# Shaping a helical minibinder against a HEAT repeat protein

The target, a HEAT repeat domain-containing protein from an unclassified Candidatus Hydrogenedentes bacterium, has this sequence: MTKLKAYDWGGDRGLLAGIDELIVAAQADKDKLAEIEQALVGVLQSDAKLPAKEYICRKLALIGTAGCVPALGEMLCDAELSDCARFALEAIPDASADEVLRGALDEAEGVARVGIVNTLGERGDQKSVPALQELGGSSDEVLSKAARAALRKIAQSE

The 75-residue starting binder is: DSLFEEAQARFQEVLKEKLEIKWLIFQFARYFVPPEEIEEVKEEFRRNKEKVVELYRKAAEDPEKREILIRILLQ

This is the structural model for those sequences.
């Protein structure tokens, strides 16, 4: 995991393949998967480079649990990190993912906010409906269109 | 060049993998689709993988967009 912290664009992709193999090998071992998850979260919370954090989010979409949700939630208001964080959160089968997405909805801005709206829609989050209805009336056309699309997707998940 | 050829090979592998295709669709929408169209375009990509191939081909013709494709596929 230490080498992953320094991974940057153009780095040794063999490092990433090695981690992928560890995850594949651990699929039948819940304790080992949890160990890998927490190691990835540790790197995610460090000064690791963006390519490393994007890779981690891709893996957490595969193996993540409630245990990584707080760390991902902290990334939602960061313009560079928000997209990869919500990709991971979208896949996590736990209600805490919805909670951090809803919590970030008012604080995030611009493209990141639109992305959070899209992810809440994709997850079918019913509790966000009042906030999304308000955003659907926004003078910001990009945000209001995204909110109305999310509402349609939430209605369809019933 | 050899990096782009490697990216093309990787693209073909990704089309076969469920989670990898989801990540690819997410990245393509992020970099190539206007924010107001993202949700609709993601749904098109999910329903019809030929639309993903079309976007890839168009992006591959632009040197600046080729660099983005290499980054996405060879991360």
């Amino acid at each position: 995991m230490t080498k992953l912290k320094a991974y940057d664009w153009g780095g040794d992709r063999g490092l990433l393949a090695g981690i992928d193999e560890l995850i594949v090998a651990a699929q039948a071992d819940k304790d080992k998967l949890a160990e890998i998850e927490q190691a990835l979260v540790g790197v995610l919370q460090s000064d690791a480079k963006l390519p490393a954090k994007e890779y981690i989010c891709r893996k957490l979409a595969l193996i993540g649990t409630a245990g990584c949700v707080p760390a991902l939630g902290e990334m939602l208001c960061d313009a560079e990190l928000s997209d990869c964080a919500r990709f991971a959160l979208e896949a996590i089968p736990d209600a805490s993912a919805d909670e951090v997405l809803r919590g970030a909805l008012d604080e995030a801005e611009g493209v990141a906010r639109v992305g959070i709206v899209n992810t809440l829609g994709e997850r079918g989050d019913q509790k966000s409906v009042p906030a999304l209805q308000e955003l659907g009336g926004s003078s910001d056309e990009v945000l209001s269109k995204a909110a109305r699309a999310a509402l349609r997707k939430i209605a369809q998940s019933e | 060049d050899s990096l782009f050829e490697e990216a093309q090979a990787r693209f073909q592998e990704v089309l076969k993998e469920k989670l990898e295709i989801k990540w690819l669709i997410f990245q393509f929408a992020r970099y190539f689709v206007p924010p107001e169209e993202i949700e609709e375009v993601k749904e098109e990509f999910r329903r019809n993988k030929e639309k993903v191939v079309e976007l890839y081909r168009k992006a591959a013709e632009d040197p600046e967009k080729r660099e983005i494709l290499i980054r996405i596929l060879l991360q």

The site runs across several of the target's helices and adjoining loops. Tyr7, Trp9 and Arg13 lie toward one end, and Glu122, Lys145 and Lys153 toward the other. Between them, Leu62 and Phe87 offer nonpolar surface among the charged Glu54, Arg58, Asp83 and Arg86.

All structures and outcomes here are computed predictions, with nothing measured in the lab. Each candidate is compared with its parent, the best design up to that point.

## Helix 2 and the contacts on either side

What happens when the binder's phenylalanine 26 goes to tyrosine? The predicted effect is neutral. The helix 2 phenylalanine rests against the target's Asp83, Arg86 and Phe87. Tyrosine gives up Asp83 and hydrogen bonds to Arg86, apparently an even trade, and the parent stays.

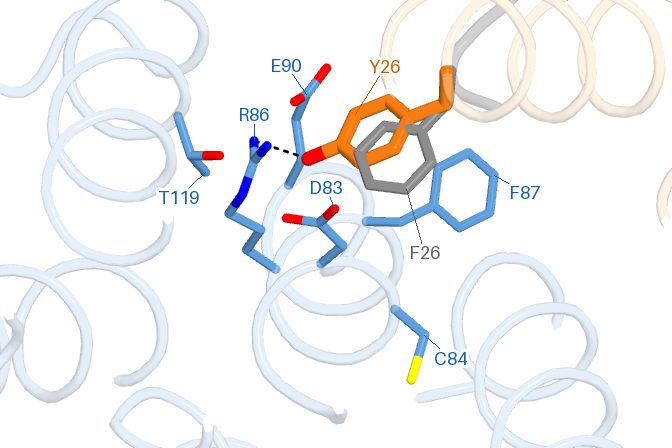
Phenylalanine 26 to tyrosine near the target's Asp83, Arg86 and Phe87, with the old side chain gray, the new one orange and target residues blue. Dashes in these pictures mark polar contacts in a single prediction; the text counts only contacts that most of the models share.

What if phenylalanine 26 to tyrosine comes with glutamine 27 to arginine and leucine 74 to alanine? This candidate is expected to be a weaker binder, and it cannot be placed reliably. Tyrosine alone is harmless, so suspicion falls on the arginine near the target's Glu54 or the alanine, which shortens a side chain lying against the target's Arg13.

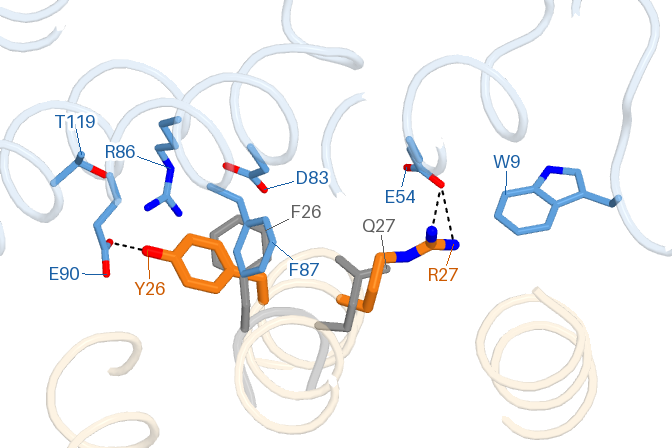
Phenylalanine 26 to tyrosine and glutamine 27 to arginine, with the target's Glu54, Arg86 and Phe87.

How about lysine 22 to isoleucine, glutamate 39 to glutamine and leucine 74 to isoleucine? The modelled interaction gets weaker, and its geometry becomes uncertain. Glutamine cannot reproduce Glu39's salt bridge to the target's Lys153, though either isoleucine could also be responsible.

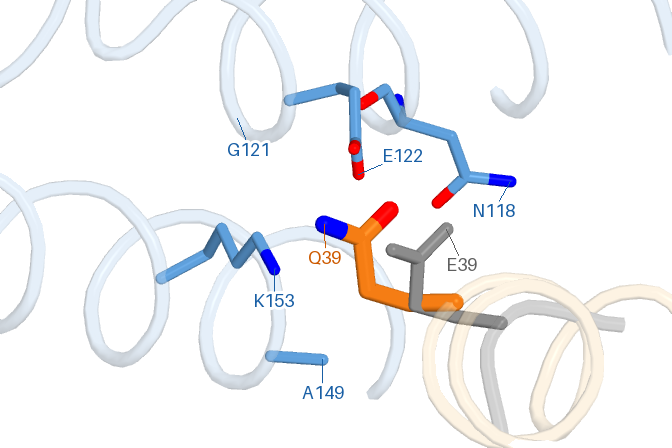
Glutamate 39 to glutamine, near the target's Glu122 and Lys153.

What comes of phenylalanine 26 to isoleucine, arginine 30 to lysine, glutamate 39 to aspartate and leucine 74 to isoleucine? The set is predicted to destabilize the complex, with no dependable arrangement emerging. Charges are preserved, but an aromatic ring goes and the binder's links to the target's Glu54, Asp83 and Lys153 must use shorter side chains. Shape and reach may matter as well as charge.

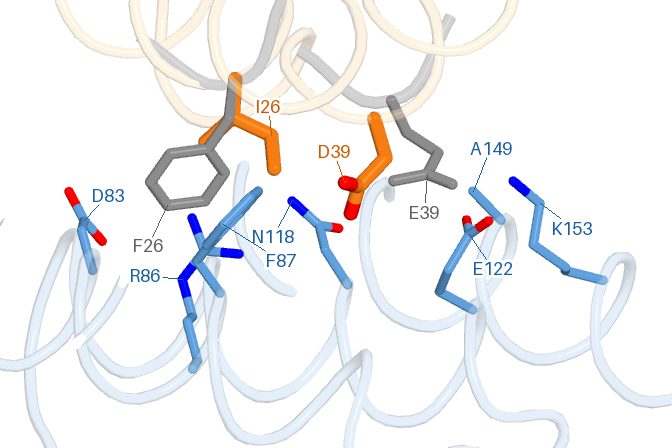
Glutamate 39 to aspartate and phenylalanine 26 to isoleucine, laid onto the parent's pose near the target's Phe87 and Lys153.

## Helix 1 and the aromatic contacts

What does glutamate 6 to glutamine do? Predicted binding is essentially unchanged, and the parent stays. This helix 1 position loses its salt bridge with the target's Arg13, which suggests that the pair contributes little.

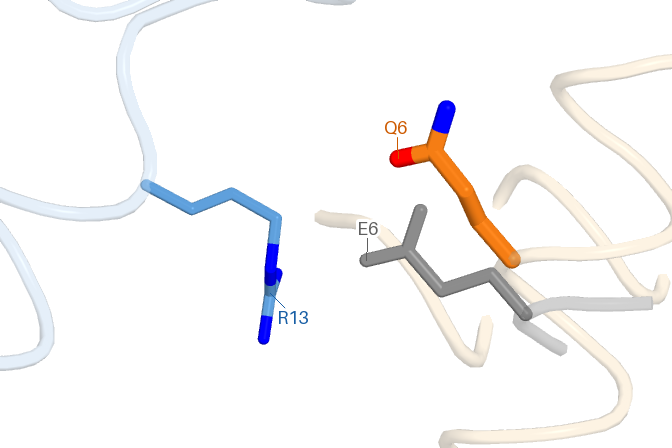
Glutamate 6 to glutamine, beside the target's Arg13.

And glutamate 6 to lysine, with tryptophan 23 to glutamine and arginine 71 to tyrosine? The predicted effect is negative, and the binder's position is left in doubt. Lysine could repel the target's Arg13, glutamine removes a broad ring from the target's Glu54, Arg58 and Phe87, and tyrosine alters a contact with its Trp9. These effects cannot be separated here.

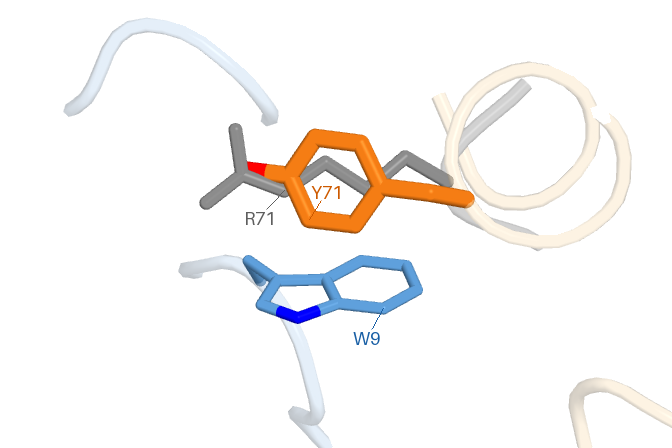
Arginine 71 to tyrosine, laid onto the parent's pose beside the target's Trp9.

How does phenylalanine 26 to tryptophan fare? It is predicted to stabilize the complex, and this candidate becomes the parent. The larger ring meets the same target residues, Asp83, Arg86 and Phe87, while the binder's Leu19 and Lys22 also settle against Phe87. Better nonpolar coverage seems to outweigh the loss of the binder's Arg30 salt bridge to Asp83.

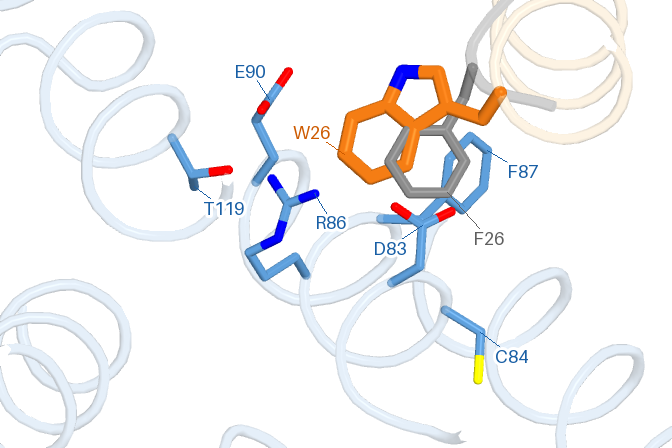
Phenylalanine 26 to tryptophan, with the target's Asp83, Arg86 and Phe87.

## Helix 3 and the binder's tail

What about isoleucine 38 to valine? The modelled interaction holds steady, so the parent is kept. Isoleucine only grazes the target's Val111, leaving little to lose when valine falls short of it.

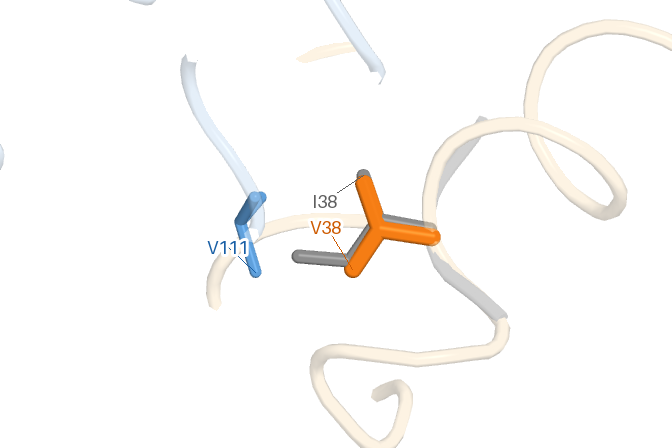
Isoleucine 38 to valine, near the target's Val111.

What follows from glutamate 43 to aspartate, arginine 46 to lysine, glutamate 50 to lysine and glutamine 75 to asparagine? The predicted effect is positive, and all four mutations carry forward. Asp43 preserves a salt bridge with the target's Lys153. Where Arg46 sat near that same positive charge, Lys46 pairs with the target's Glu122. The binder's terminal Asn75 keeps hydrogen bonds to Tyr7 and Arg58 and adds contact with Pro51, while position 50 stays off the interface. Better charge pairing and a snugger tail are both plausible causes.

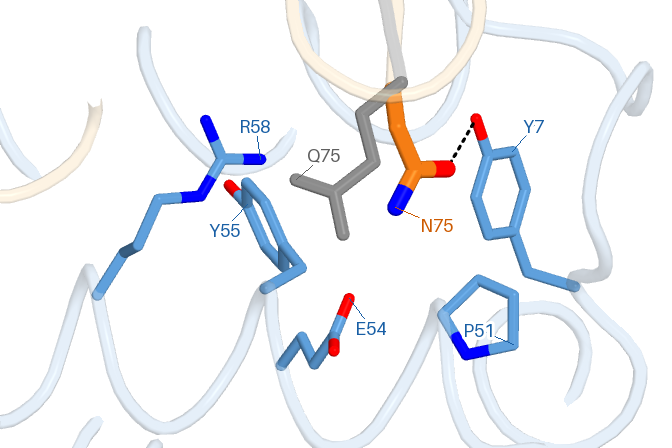
Glutamine 75 to asparagine, among the target's Tyr7, Pro51 and Arg58.

What happens with glutamate 39 to histidine, arginine 71 to tyrosine and leucine 74 to glutamate? The modelled interaction gets much weaker, and no trustworthy placement remains. In this parent, Glu39 forms a salt bridge with the target's Arg86, hydrogen bonds to Asn118 and lies against Val114 and Gly115. Histidine would struggle to do all that, but the helix 5 mutations also disturb contacts with the target's Trp9 and Arg13.

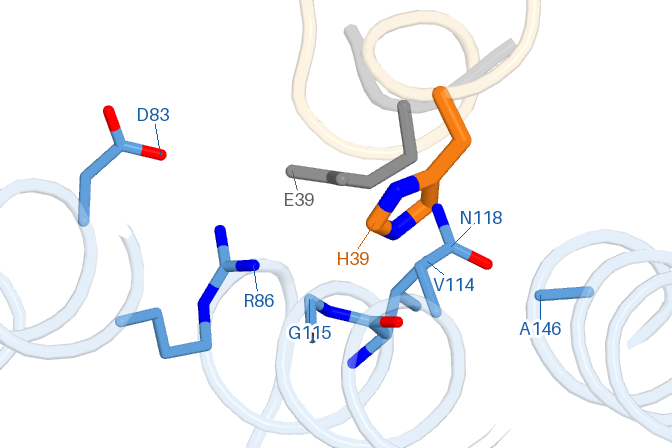
Glutamate 39 to histidine, laid onto the parent's pose near the target's Arg86, Val114 and Asn118.

## The surface around the target's Phe87 and Val111

What is the effect of tryptophan 23 to aspartate? The candidate is expected to be a far weaker binder. Tryptophan spans the target's Glu54, Arg58, Cys84 and Phe87. Aspartate gains a salt bridge with Arg58 but loses Glu54 and Cys84, and the binder's Leu19 slips off Phe87. A matching charge appears to be a poor substitute for the broad ring.

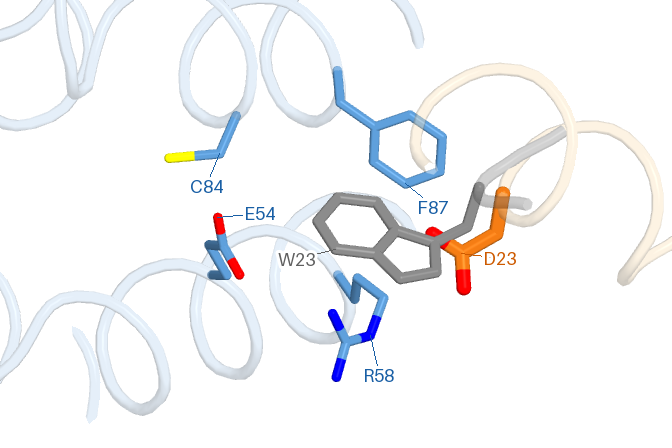
Tryptophan 23 to aspartate, with the target's Glu54, Arg58, Cys84 and Phe87.

How do leucine 19 to glutamine and tryptophan 26 to phenylalanine fare together? They are predicted to destabilize the complex. Leucine touches the target's Ala61, Leu62 and Phe87, whereas polar glutamine holds none of them. Position 26 keeps its partners but reverts to the less favored ring, so both mutations may contribute.

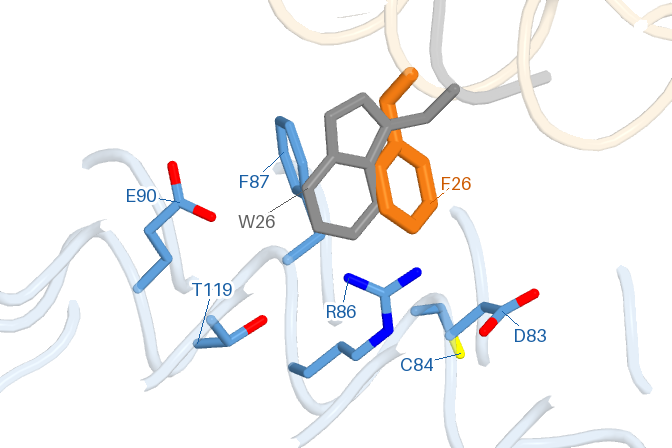
Tryptophan 26 to phenylalanine, beside the target's Asp83, Arg86 and Phe87.

What about proline 35 to tyrosine with arginine 71 to valine? The predicted effect is negative. Tyrosine makes fuller contact with the target's Val111, and valine still meets its Trp9. However, the binder's Glu39 loses Val114 and Gly115, hinting that helix 3 sits less well.

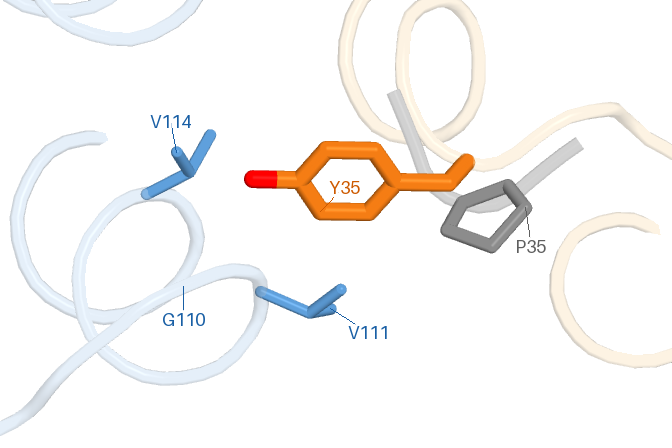
Proline 35 to tyrosine, near the target's Val111 and Val114.

What does isoleucine 21 to leucine do? The modelled interaction gets stronger, making this the new parent. Neither side chain has a lasting target contact, so the interface offers no explanation. Leucine's greater preference for helices is one possibility.

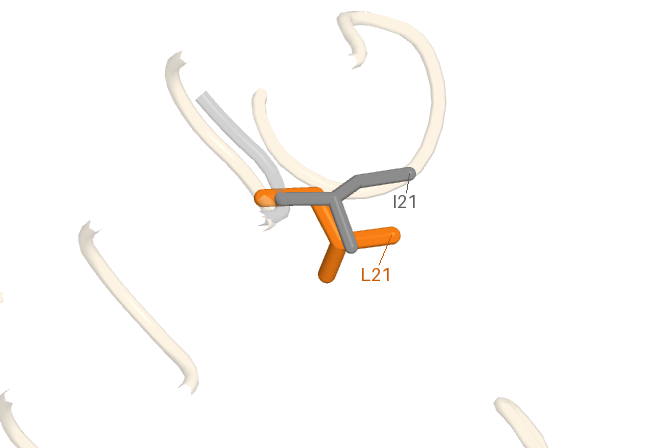
Isoleucine 21 to leucine, with no target residue close enough to draw.

And phenylalanine 4 to tryptophan with leucine 19 to phenylalanine? This candidate is expected to be a stronger binder, and both mutations are kept. Phe19 retains the target's Ala61, Leu62 and Phe87 and also reaches Arg58, while the binder's Tyr31 gains a hydrogen bond to Glu54. A ring seems suited to this largely nonpolar patch, although Trp4 could be helping from outside the interface.

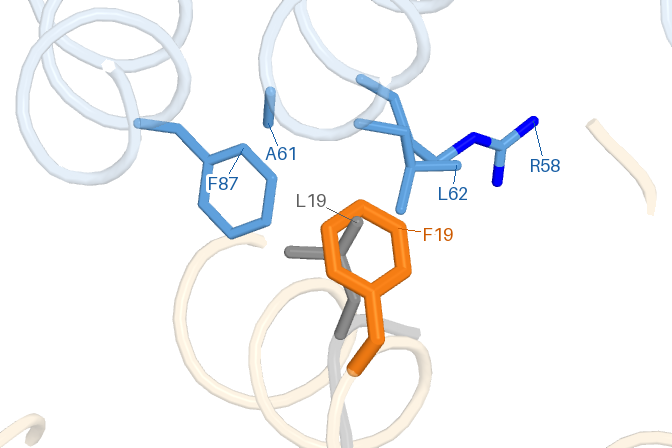
Leucine 19 to phenylalanine, with the target's Arg58, Ala61, Leu62 and Phe87.

## The polar edge and adjoining helices

What happens when glutamine 27 goes to asparagine? Predicted binding weakens. The shorter amide loses a light contact with the target's Glu54. The binder's Tyr31 also loses its hydrogen bond there, and its Arg30 trades the Glu80 backbone for Asp83. Glutamine may help organize this polar cluster.

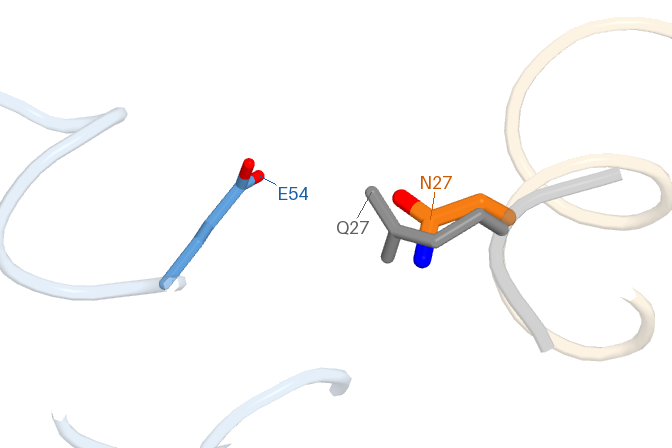
Glutamine 27 to asparagine, near the target's Glu54.

What comes of phenylalanine 19 to leucine, glutamate 39 to valine and arginine 71 to tyrosine? The predicted effect is strongly negative. The binder shifts, and Leu19 holds only the target's Leu62. Val39 lies against Asn118, Glu122 and Lys153 but cannot form glutamate's bonds to Arg86 and Asn118. Tyr71 keeps the target's Trp9 and adds a hydrogen bond to Glu54, which apparently falls well short of compensating.

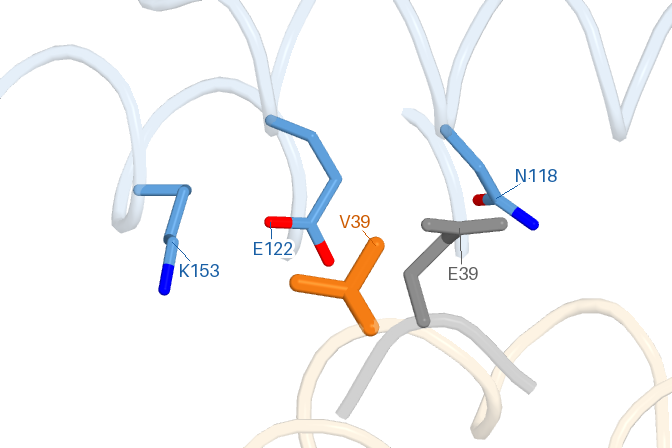
Glutamate 39 to valine near the target's Asn118, Glu122 and Lys153, with the parent laid onto the new pose.

How about isoleucine 38 to alanine, glutamate 67 to valine and isoleucine 70 to lysine? The trio is predicted to stabilize the complex and gives the new parent. None of the new side chains consistently touches the target. The binder's Pro35 now rests on Val111 and its Tyr31 against Glu54, so the benefit may be indirect.

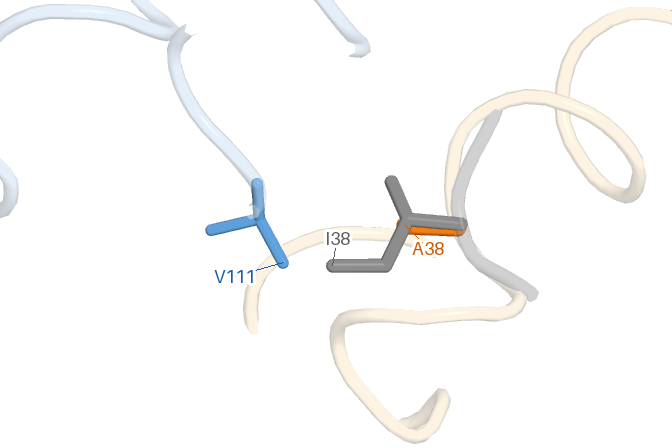
Isoleucine 38 to alanine, near the target's Val111.

What follows from tryptophan 23 to phenylalanine, tryptophan 26 to phenylalanine and glutamate 37 to aspartate? The modelled interaction gets far weaker. Phe26 keeps its partners, but Phe23 no longer reaches the target's Glu54, and the binder's Gln27 and Tyr31 lose their hydrogen bonds there. New salt bridges, including one from Asp37 to the target's Lys145, do not appear to offset the smaller rings.

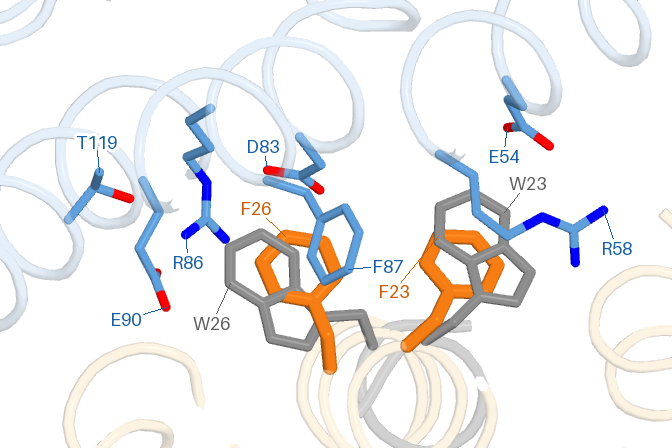
Tryptophans 23 and 26 to phenylalanine, with the target's Glu54, Arg58, Arg86 and Phe87.

## What this target wants

The best design is the parent that acquired Ala38, Val67 and Lys70. It is expected to be a far stronger binder than the starting design, and its interface is modelled with confidence.

Its sequence is: DSLWEEAQARFQEVLKEKFELKWLIWQFARYFVPPEEAEEVKDEFKRNKKKVVELYRKAAEDPEKRVILKRILLN

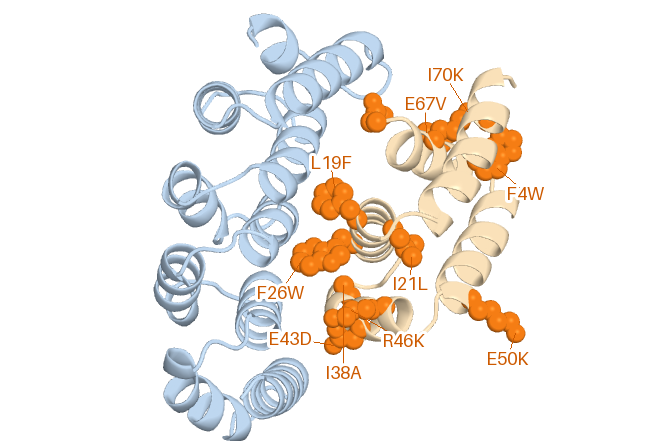
The final complex, with the target pale blue, the binder pale orange and side chains that differ from the start as orange spheres.

The predictions favor large aromatic side chains on helix 2, gathered around the target's Phe87. The binder's Trp23 and Trp26 have the clearest support, and Phe19 extends the patch to the target's Ala61 and Leu62. Beside them, the binder's Gln27 and Tyr31 supply hydrogen bonds to Glu54.

On helix 3, the favored pattern is complementary charge: Glu39 for the target's Arg86, Asp43 for Lys153 and Lys46 for Glu122. At the binder's far end, Arg71 and Leu74 lie against the target's Trp9 and Arg13, and Asn75 bonds to Tyr7 and Arg58. These positions change only in combination, so their individual worth is less certain.

The predictions argue against shrinking the aromatics, shortening Gln27 or giving up broad packing for a salt bridge. Replacing Glu39, Arg71 or Leu74 also calls for caution, since every candidate that does so is predicted to bind less well.